The target was an XRE family transcriptional regulator from Paenibacillus, or possibly one domain of it. Its site combined largely hydrophobic strand residues with polar and charged residues from nearby helices and loops. The binder was a 122-residue nanobody.

Target sequence: MSVAIVIKLESVLSEAGITKNALAREAKVRPNLIYDMCDGKTKRIDLETLSVILDTLISMTGRRYSLSDILEYIEDVKQ

Starting nanobody: QVQLVESGGGSVQPGESLRLSCQASGRISSIYRMAWYRQAPGKQRELVARIFSSGDIEYGDSAWGRFTISRDNTRNTVYLQMTSLNVEDTAVYYCNGIIIEGGPGPRAGRYWGRGTQVTVSS

All structures and binding effects described here came from computation, not measurement. Residues are numbered sequentially along each chain, without an antibody numbering scheme. Each round mutated the working design, meaning the best nanobody so far, and was judged against it.

Round 1 made S30K/Y32L in CDR1, where S30 hydrogen-bonded to target S11 and Y32 lay against target V6 and G40. The variant's predicted affinity for the target decreased. It could not be placed reliably on the target, so there were no new contacts to interpret, and the pairing left each mutation's share of the loss unclear.

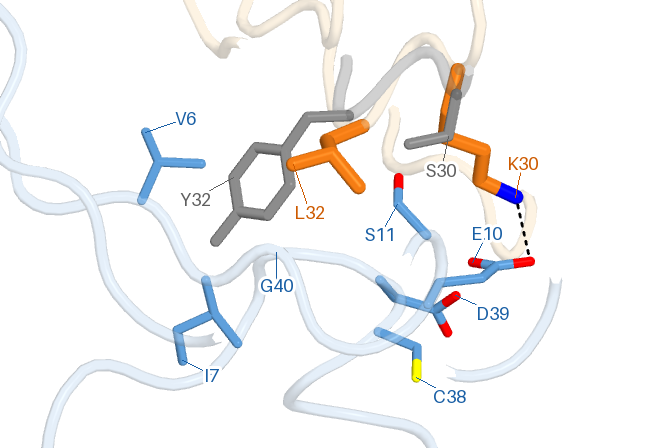
S30K/Y32L is shown near target V6, S11 and G40, with old side chains in gray, new ones in orange and target residues in blue. Throughout, dashed lines are the polar contacts of just the one model drawn; the discussion ignores those that don't recur across predictions.

Round 2 tried R107K in CDR3, at an arginine that only grazed target E72. Swapped into the working design, it did not appreciably alter predicted binding. Lysine grazed E72 too, suggesting that one long, positive side chain could stand in for the other. With no gain, R107 stayed.

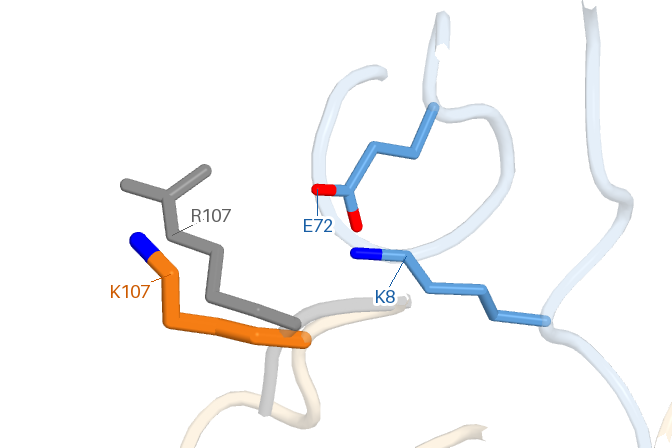
R107K is shown beside target K8 and E72.

Round 3 combined I98P/Y111W in CDR3. I98 had marginal contact with target V3, V6 and I74, while Y111 rested on target V77. The model indicated a weaker interface and gave no dependable bound arrangement. Proline restricts the backbone and removes an amide hydrogen, so it may have distorted the loop, although the bulkier tryptophan could also have been responsible.

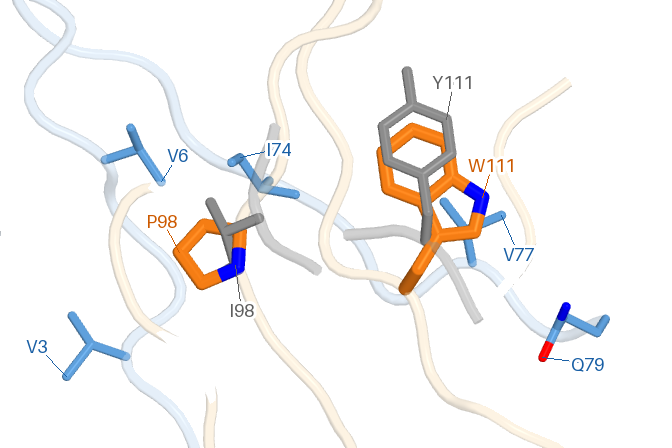
I98P/Y111W is shown with target V3, V6, I74 and V77.

Round 4 made Y32L alone, replacing the ring that lay against target V6 and G40. With this mutation, the nanobody was expected to bind less strongly. Its position on the target was again uncertain. Leucine was thus harmful even without S30K, which suggested that hydrophobicity alone could not replace tyrosine.

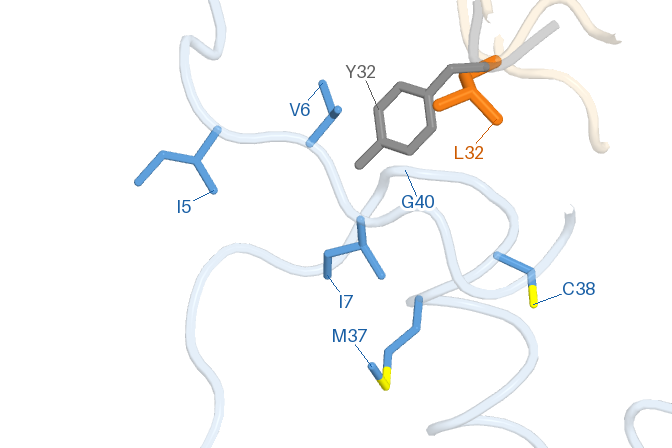
Y32L is shown among target V6, I7, C38 and G40.

Round 5 paired Y32S/R107H, changing the same tyrosine and the arginine at the edge of target E72. The variant was one to drop, with poorer predicted binding. No trustworthy complex emerged. Loss of the tyrosine ring was a plausible cause given round 4, but the histidine's effect could not be separated from it.

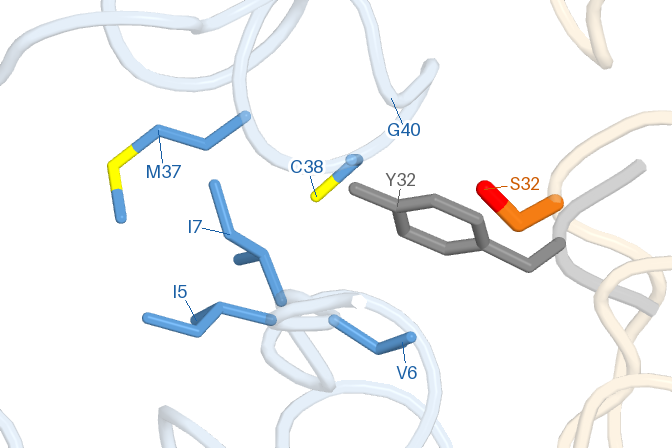
Y32S is shown near target V6, I7 and G40.

Round 6 introduced R110Y in CDR3. R110 lay against target I74 and D76, formed a salt bridge with D76, and hydrogen-bonded to the backbones of target V3 and V77. The mutation had a roughly neutral influence on computed binding and was not kept. Tyrosine settled along target I74, E75 and D76, where ring packing apparently made up for the lost polar bonds.

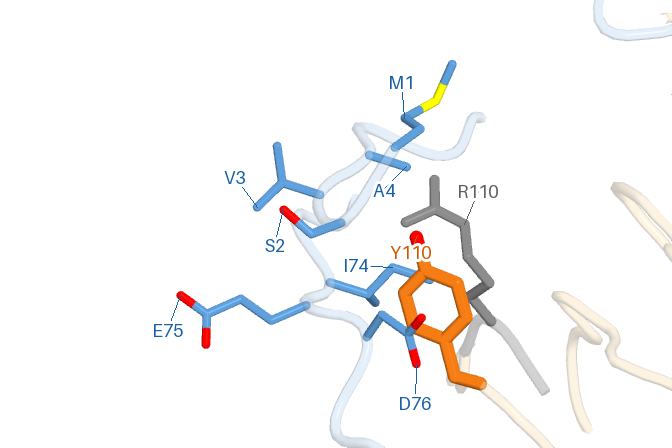
R110Y is shown with target V3, I74, E75 and D76.

Round 7 made P106G/R110F, replacing that same arginine along with a proline whose backbone hydrogen-bonded to target K8. The variant's predicted affinity increased, and it became the working design. G106 preserved the backbone bond, while F110 contacted target S2, V3 and A4 as well as I74, E75 and D76. The nonpolar ring thus spanned segments from both ends of the target chain, as tyrosine had not. That broader packing was a plausible source of the gain, but glycine's flexibility may also have helped, and neither mutation was tested alone.

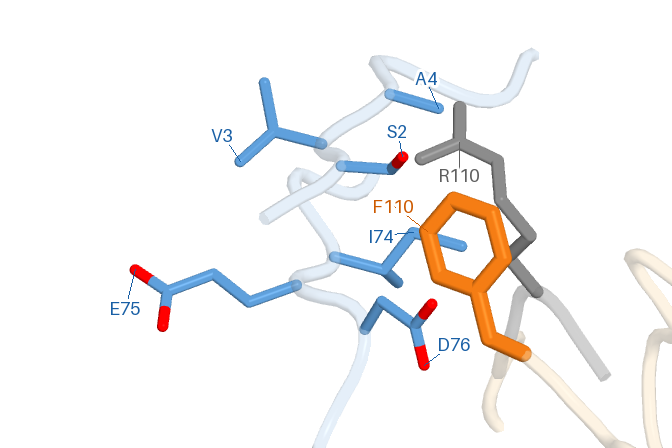
R110F is shown with target S2, V3, A4, I74, E75 and D76.

Round 8 tried S30M, at the serine that hydrogen-bonded to target S11. Placed in the working design, the change boosted predicted binding and was carried forward. Methionine leaned on target E10 instead, and the nanobody's Y32 gained contact with target I7. Even a charged residue such as glutamate has methylene groups to pack against, and this added packing probably outweighed the lost hydrogen bond.

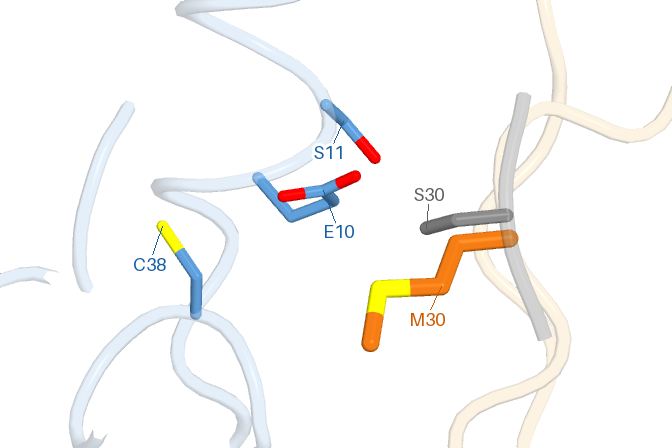
S30M is shown beside target E10, S11 and C38.

Round 9 made Y32K. By now Y32 touched target V6, I7 and G40 and hydrogen-bonded to the I7 backbone. According to the model, the mutation weakened the interface. Lysine retained the V6 contact and the hydrogen bond but lost the packing on I7 and G40. A flexible chain could apparently supply the donor without filling the space of the ring.

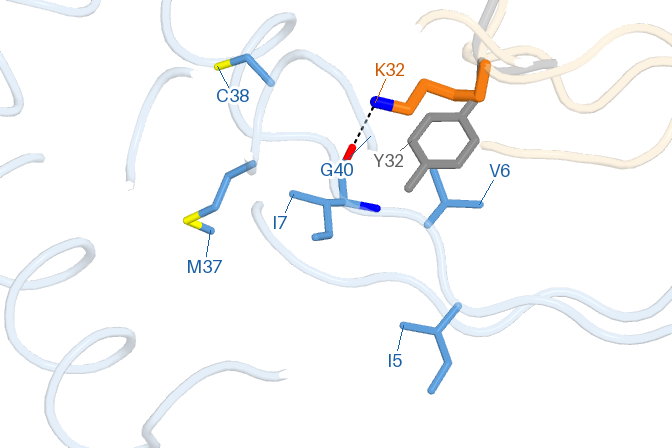
Y32K is shown among target V6, I7 and G40.

Round 10 tested G109A, at a CDR3 glycine that only brushed target I74. So mutated, the nanobody was expected to bind about as strongly as before. Alanine's contact with I74 was just as faint, so the extra methyl group seemed to find nothing useful to do. G109 was retained.

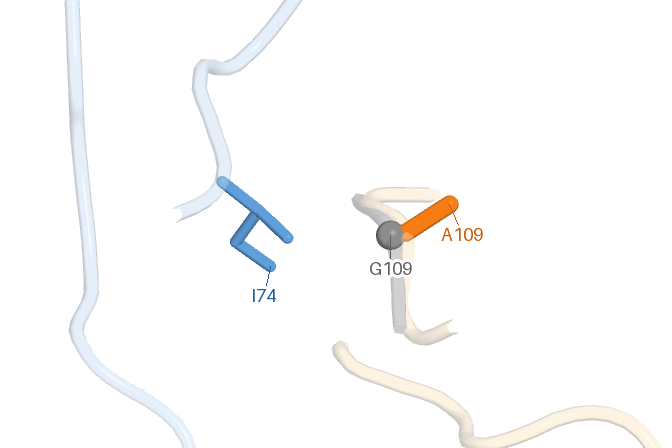
G109A is shown next to target I74.

Round 11 combined M30T/G103H. M30 rested on target E10, and G103 in CDR3 scarcely reached target E15. This variant was a discard, predicted to bind far worse. Threonine traded the E10 packing for a hydrogen bond to target S11, like the original serine, and histidine found no stable partner. Losing methionine probably contributed, but replacing a loop glycine may also have disturbed CDR3.

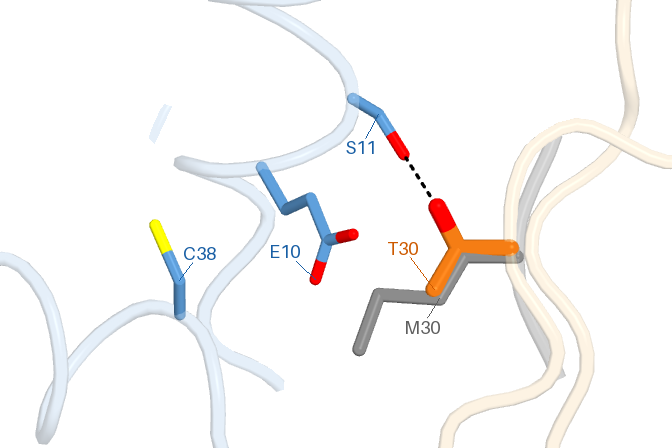
M30T is shown with target E10, S11 and C38.

Round 12 made R107W. In the current working design, R107 lay against target E72 and formed a salt bridge with it. Tryptophan in this part of the binding region strongly disfavored predicted binding, and no reliable placement was found. A bulky, neutral ring could not pair with the glutamate's charge, a likely explanation that also fitted the earlier tolerance of lysine.

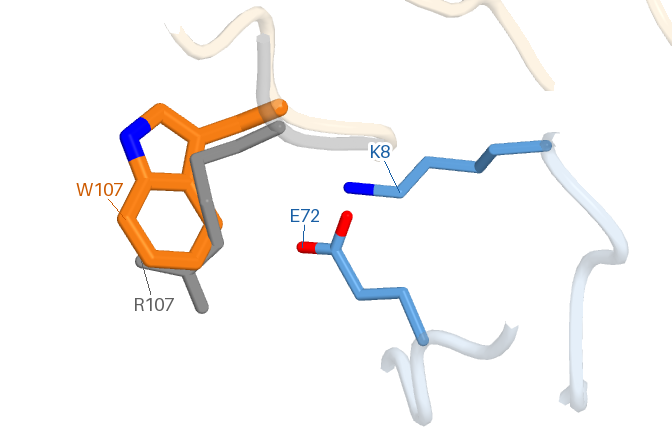
R107W is shown near target K8 and E72.

Round 13 paired I98V/G106R. I98 now sat against target I74, and the G106 backbone hydrogen-bonded to target K8. The variant's computed affinity decreased sharply. R106 kept the backbone bond, touched target S11 and V12, and formed salt bridges with target E15 and D69, while nanobody I100 gained contact with S11. However, the shorter V98 only skimmed target V6 and I74, nanobody S54 lost its backbone bond to target D39, and R107 lost its packing on target E72. The new salt bridges apparently could not repay these losses, though the blame could not be assigned to either mutation.

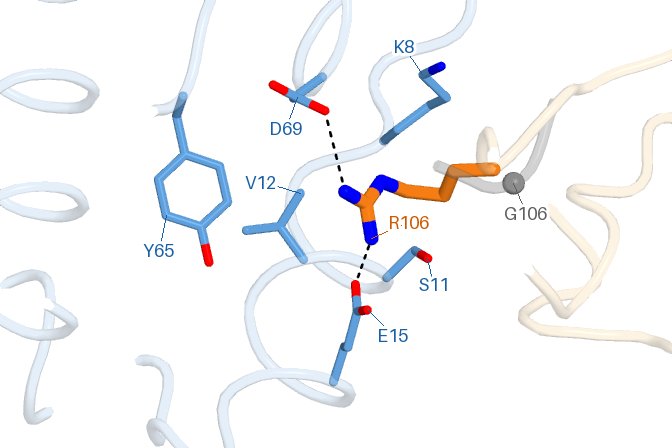
G106R is shown among target K8, S11, V12, E15 and D69.

Round 14 tried I98R alone, at the isoleucine next to target I74. Introduced into the working design, it severely impaired predicted binding and left the bound arrangement unresolved. A long, charged side chain was probably a poor match for the hydrophobic surface there.

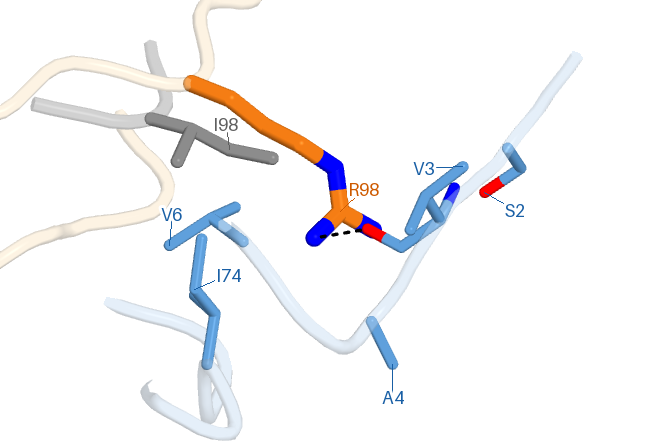
I98R is shown with target V3, V6 and I74.

Round 15 made Y32F, removing only the hydroxyl from the tyrosine that contacted target V6, I7 and G40 and bonded to the I7 backbone. The model reported a much weaker interface. Phenylalanine kept just the V6 contact. The hydroxyl therefore appeared to anchor the ring in place, and together with the lysine result this suggested that the position needed both ring and donor.

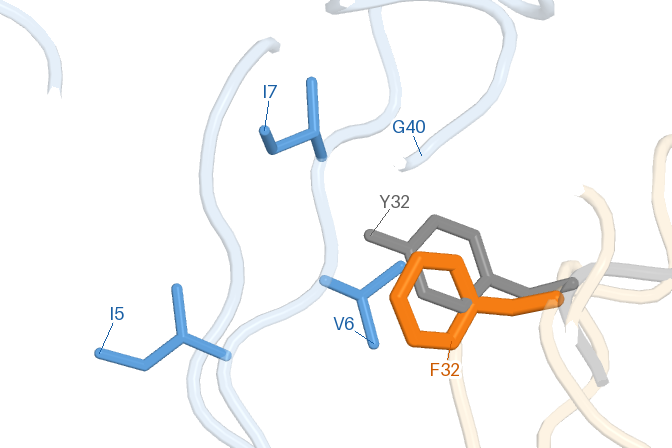
Y32F is shown beside target I5, V6, I7 and G40.

Round 16 introduced S54Y in CDR2. S54 touched target D39 and K41 and shared a backbone-to-backbone hydrogen bond with D39. With this change the nanobody was expected to bind more strongly, and it became the working design. Y54 gave up the D39 interactions and lay against target G40 and K41. Glycine leaves the backbone accessible and lysine offers a long hydrocarbon stem, so together they probably made a good seat for a flat ring.

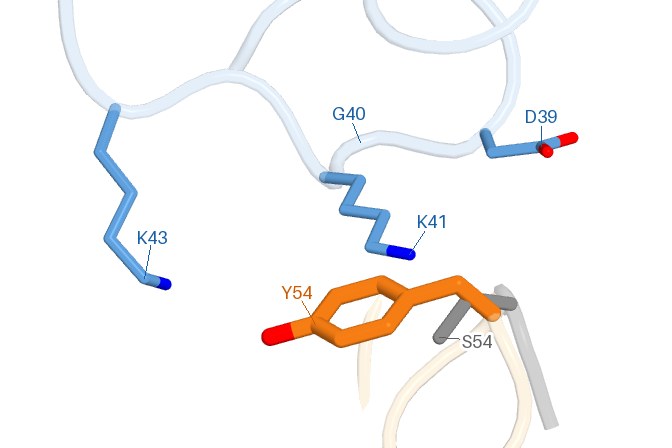
S54Y is shown with target D39, G40, K41 and K43.

Round 17 tested F110Q, at the ring spanning target S2 to A4 and I74 to D76. The variant was set aside, as its predicted binding was worse. Glutamine hydrogen-bonded to the backbone of target E75 and touched V77. Nanobody R33 gained a salt bridge to target D76, and Y37 and I98 gained contacts with target V77 and I74, respectively, but framework residue W112 lost its hold on target D76 and K78. These scattered gains seemed unable to replace the broad packing of the aromatic pair.

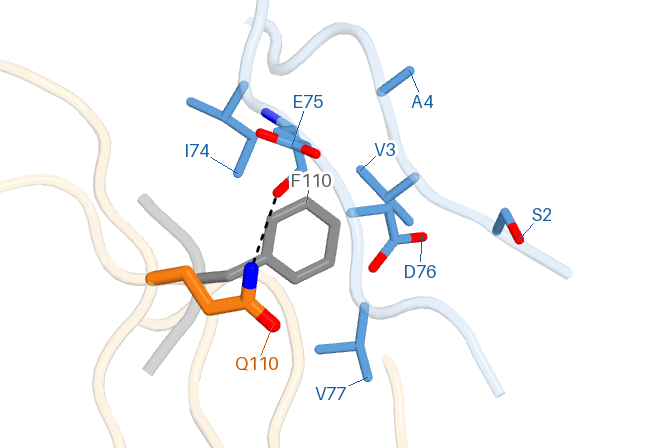
F110Q is shown near target V3, I74, E75, D76 and V77.

Round 18 made M30R, at a methionine that by then lay against target E10 and D39. Arginine here disfavored computed binding. It still touched E10 and hydrogen-bonded to the backbone of target C38, but the D39 contact disappeared, as did the contact between nanobody W112 and target K78. No salt bridge formed despite the acidic neighbors, so arginine may have paid for shedding water without a matching return.

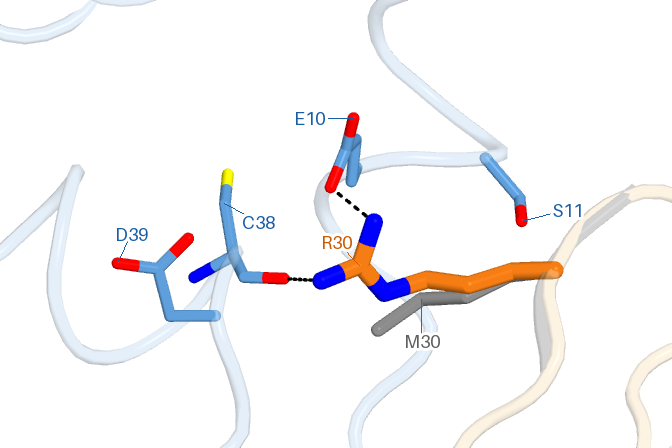
M30R is shown among target E10, S11, C38 and D39.

The best design overall was the one from round 16. It carried S30M/S54Y/P106G/R110F, had a confidently modelled interface, and was predicted to bind far better than the starting nanobody.

Final nanobody: QVQLVESGGGSVQPGESLRLSCQASGRISMIYRMAWYRQAPGKQRELVARIFSYGDIEYGDSAWGRFTISRDNTRNTVYLQMTSLNVEDTAVYYCNGIIIEGGPGGRAGFYWGRGTQVTVSS

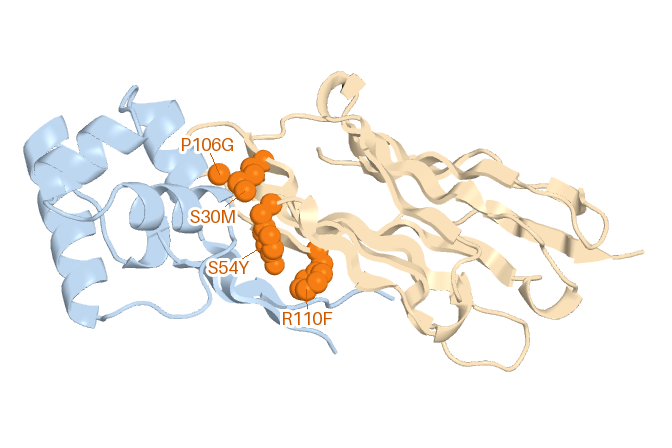
The whole final complex is shown with the target in pale blue, the nanobody in pale orange and the side chains that differ from the start as orange spheres.

For this target, the predictions favored broad side-chain packing supported by well-placed polar bonds. In CDR1 they called for tyrosine at position 32, with its ring on target V6, I7 and G40 and its hydroxyl bonded to the I7 backbone, and for methionine at 30 against target E10 and D39. In CDR2 they favored tyrosine at 54 over target G40 and K41. In CDR3 they favored phenylalanine at 110 bridging the target's two terminal segments, a positive residue at 107 facing target E72, and isoleucine at 98. Glycine at 106 kept the backbone bond to target K8, though its own benefit was never isolated. Around these positions, nanobody S29 and S53 supplied hydrogen bonds, I100 and A108 covered target V6, and W112 held target D76 and K78.

The predictions argued against every tested replacement of Y32, even phenylalanine, and against arginine at 30 or 98, tryptophan at 107 and glutamine at 110. They also gave no reward for extra salt bridges when established packing was lost along the way.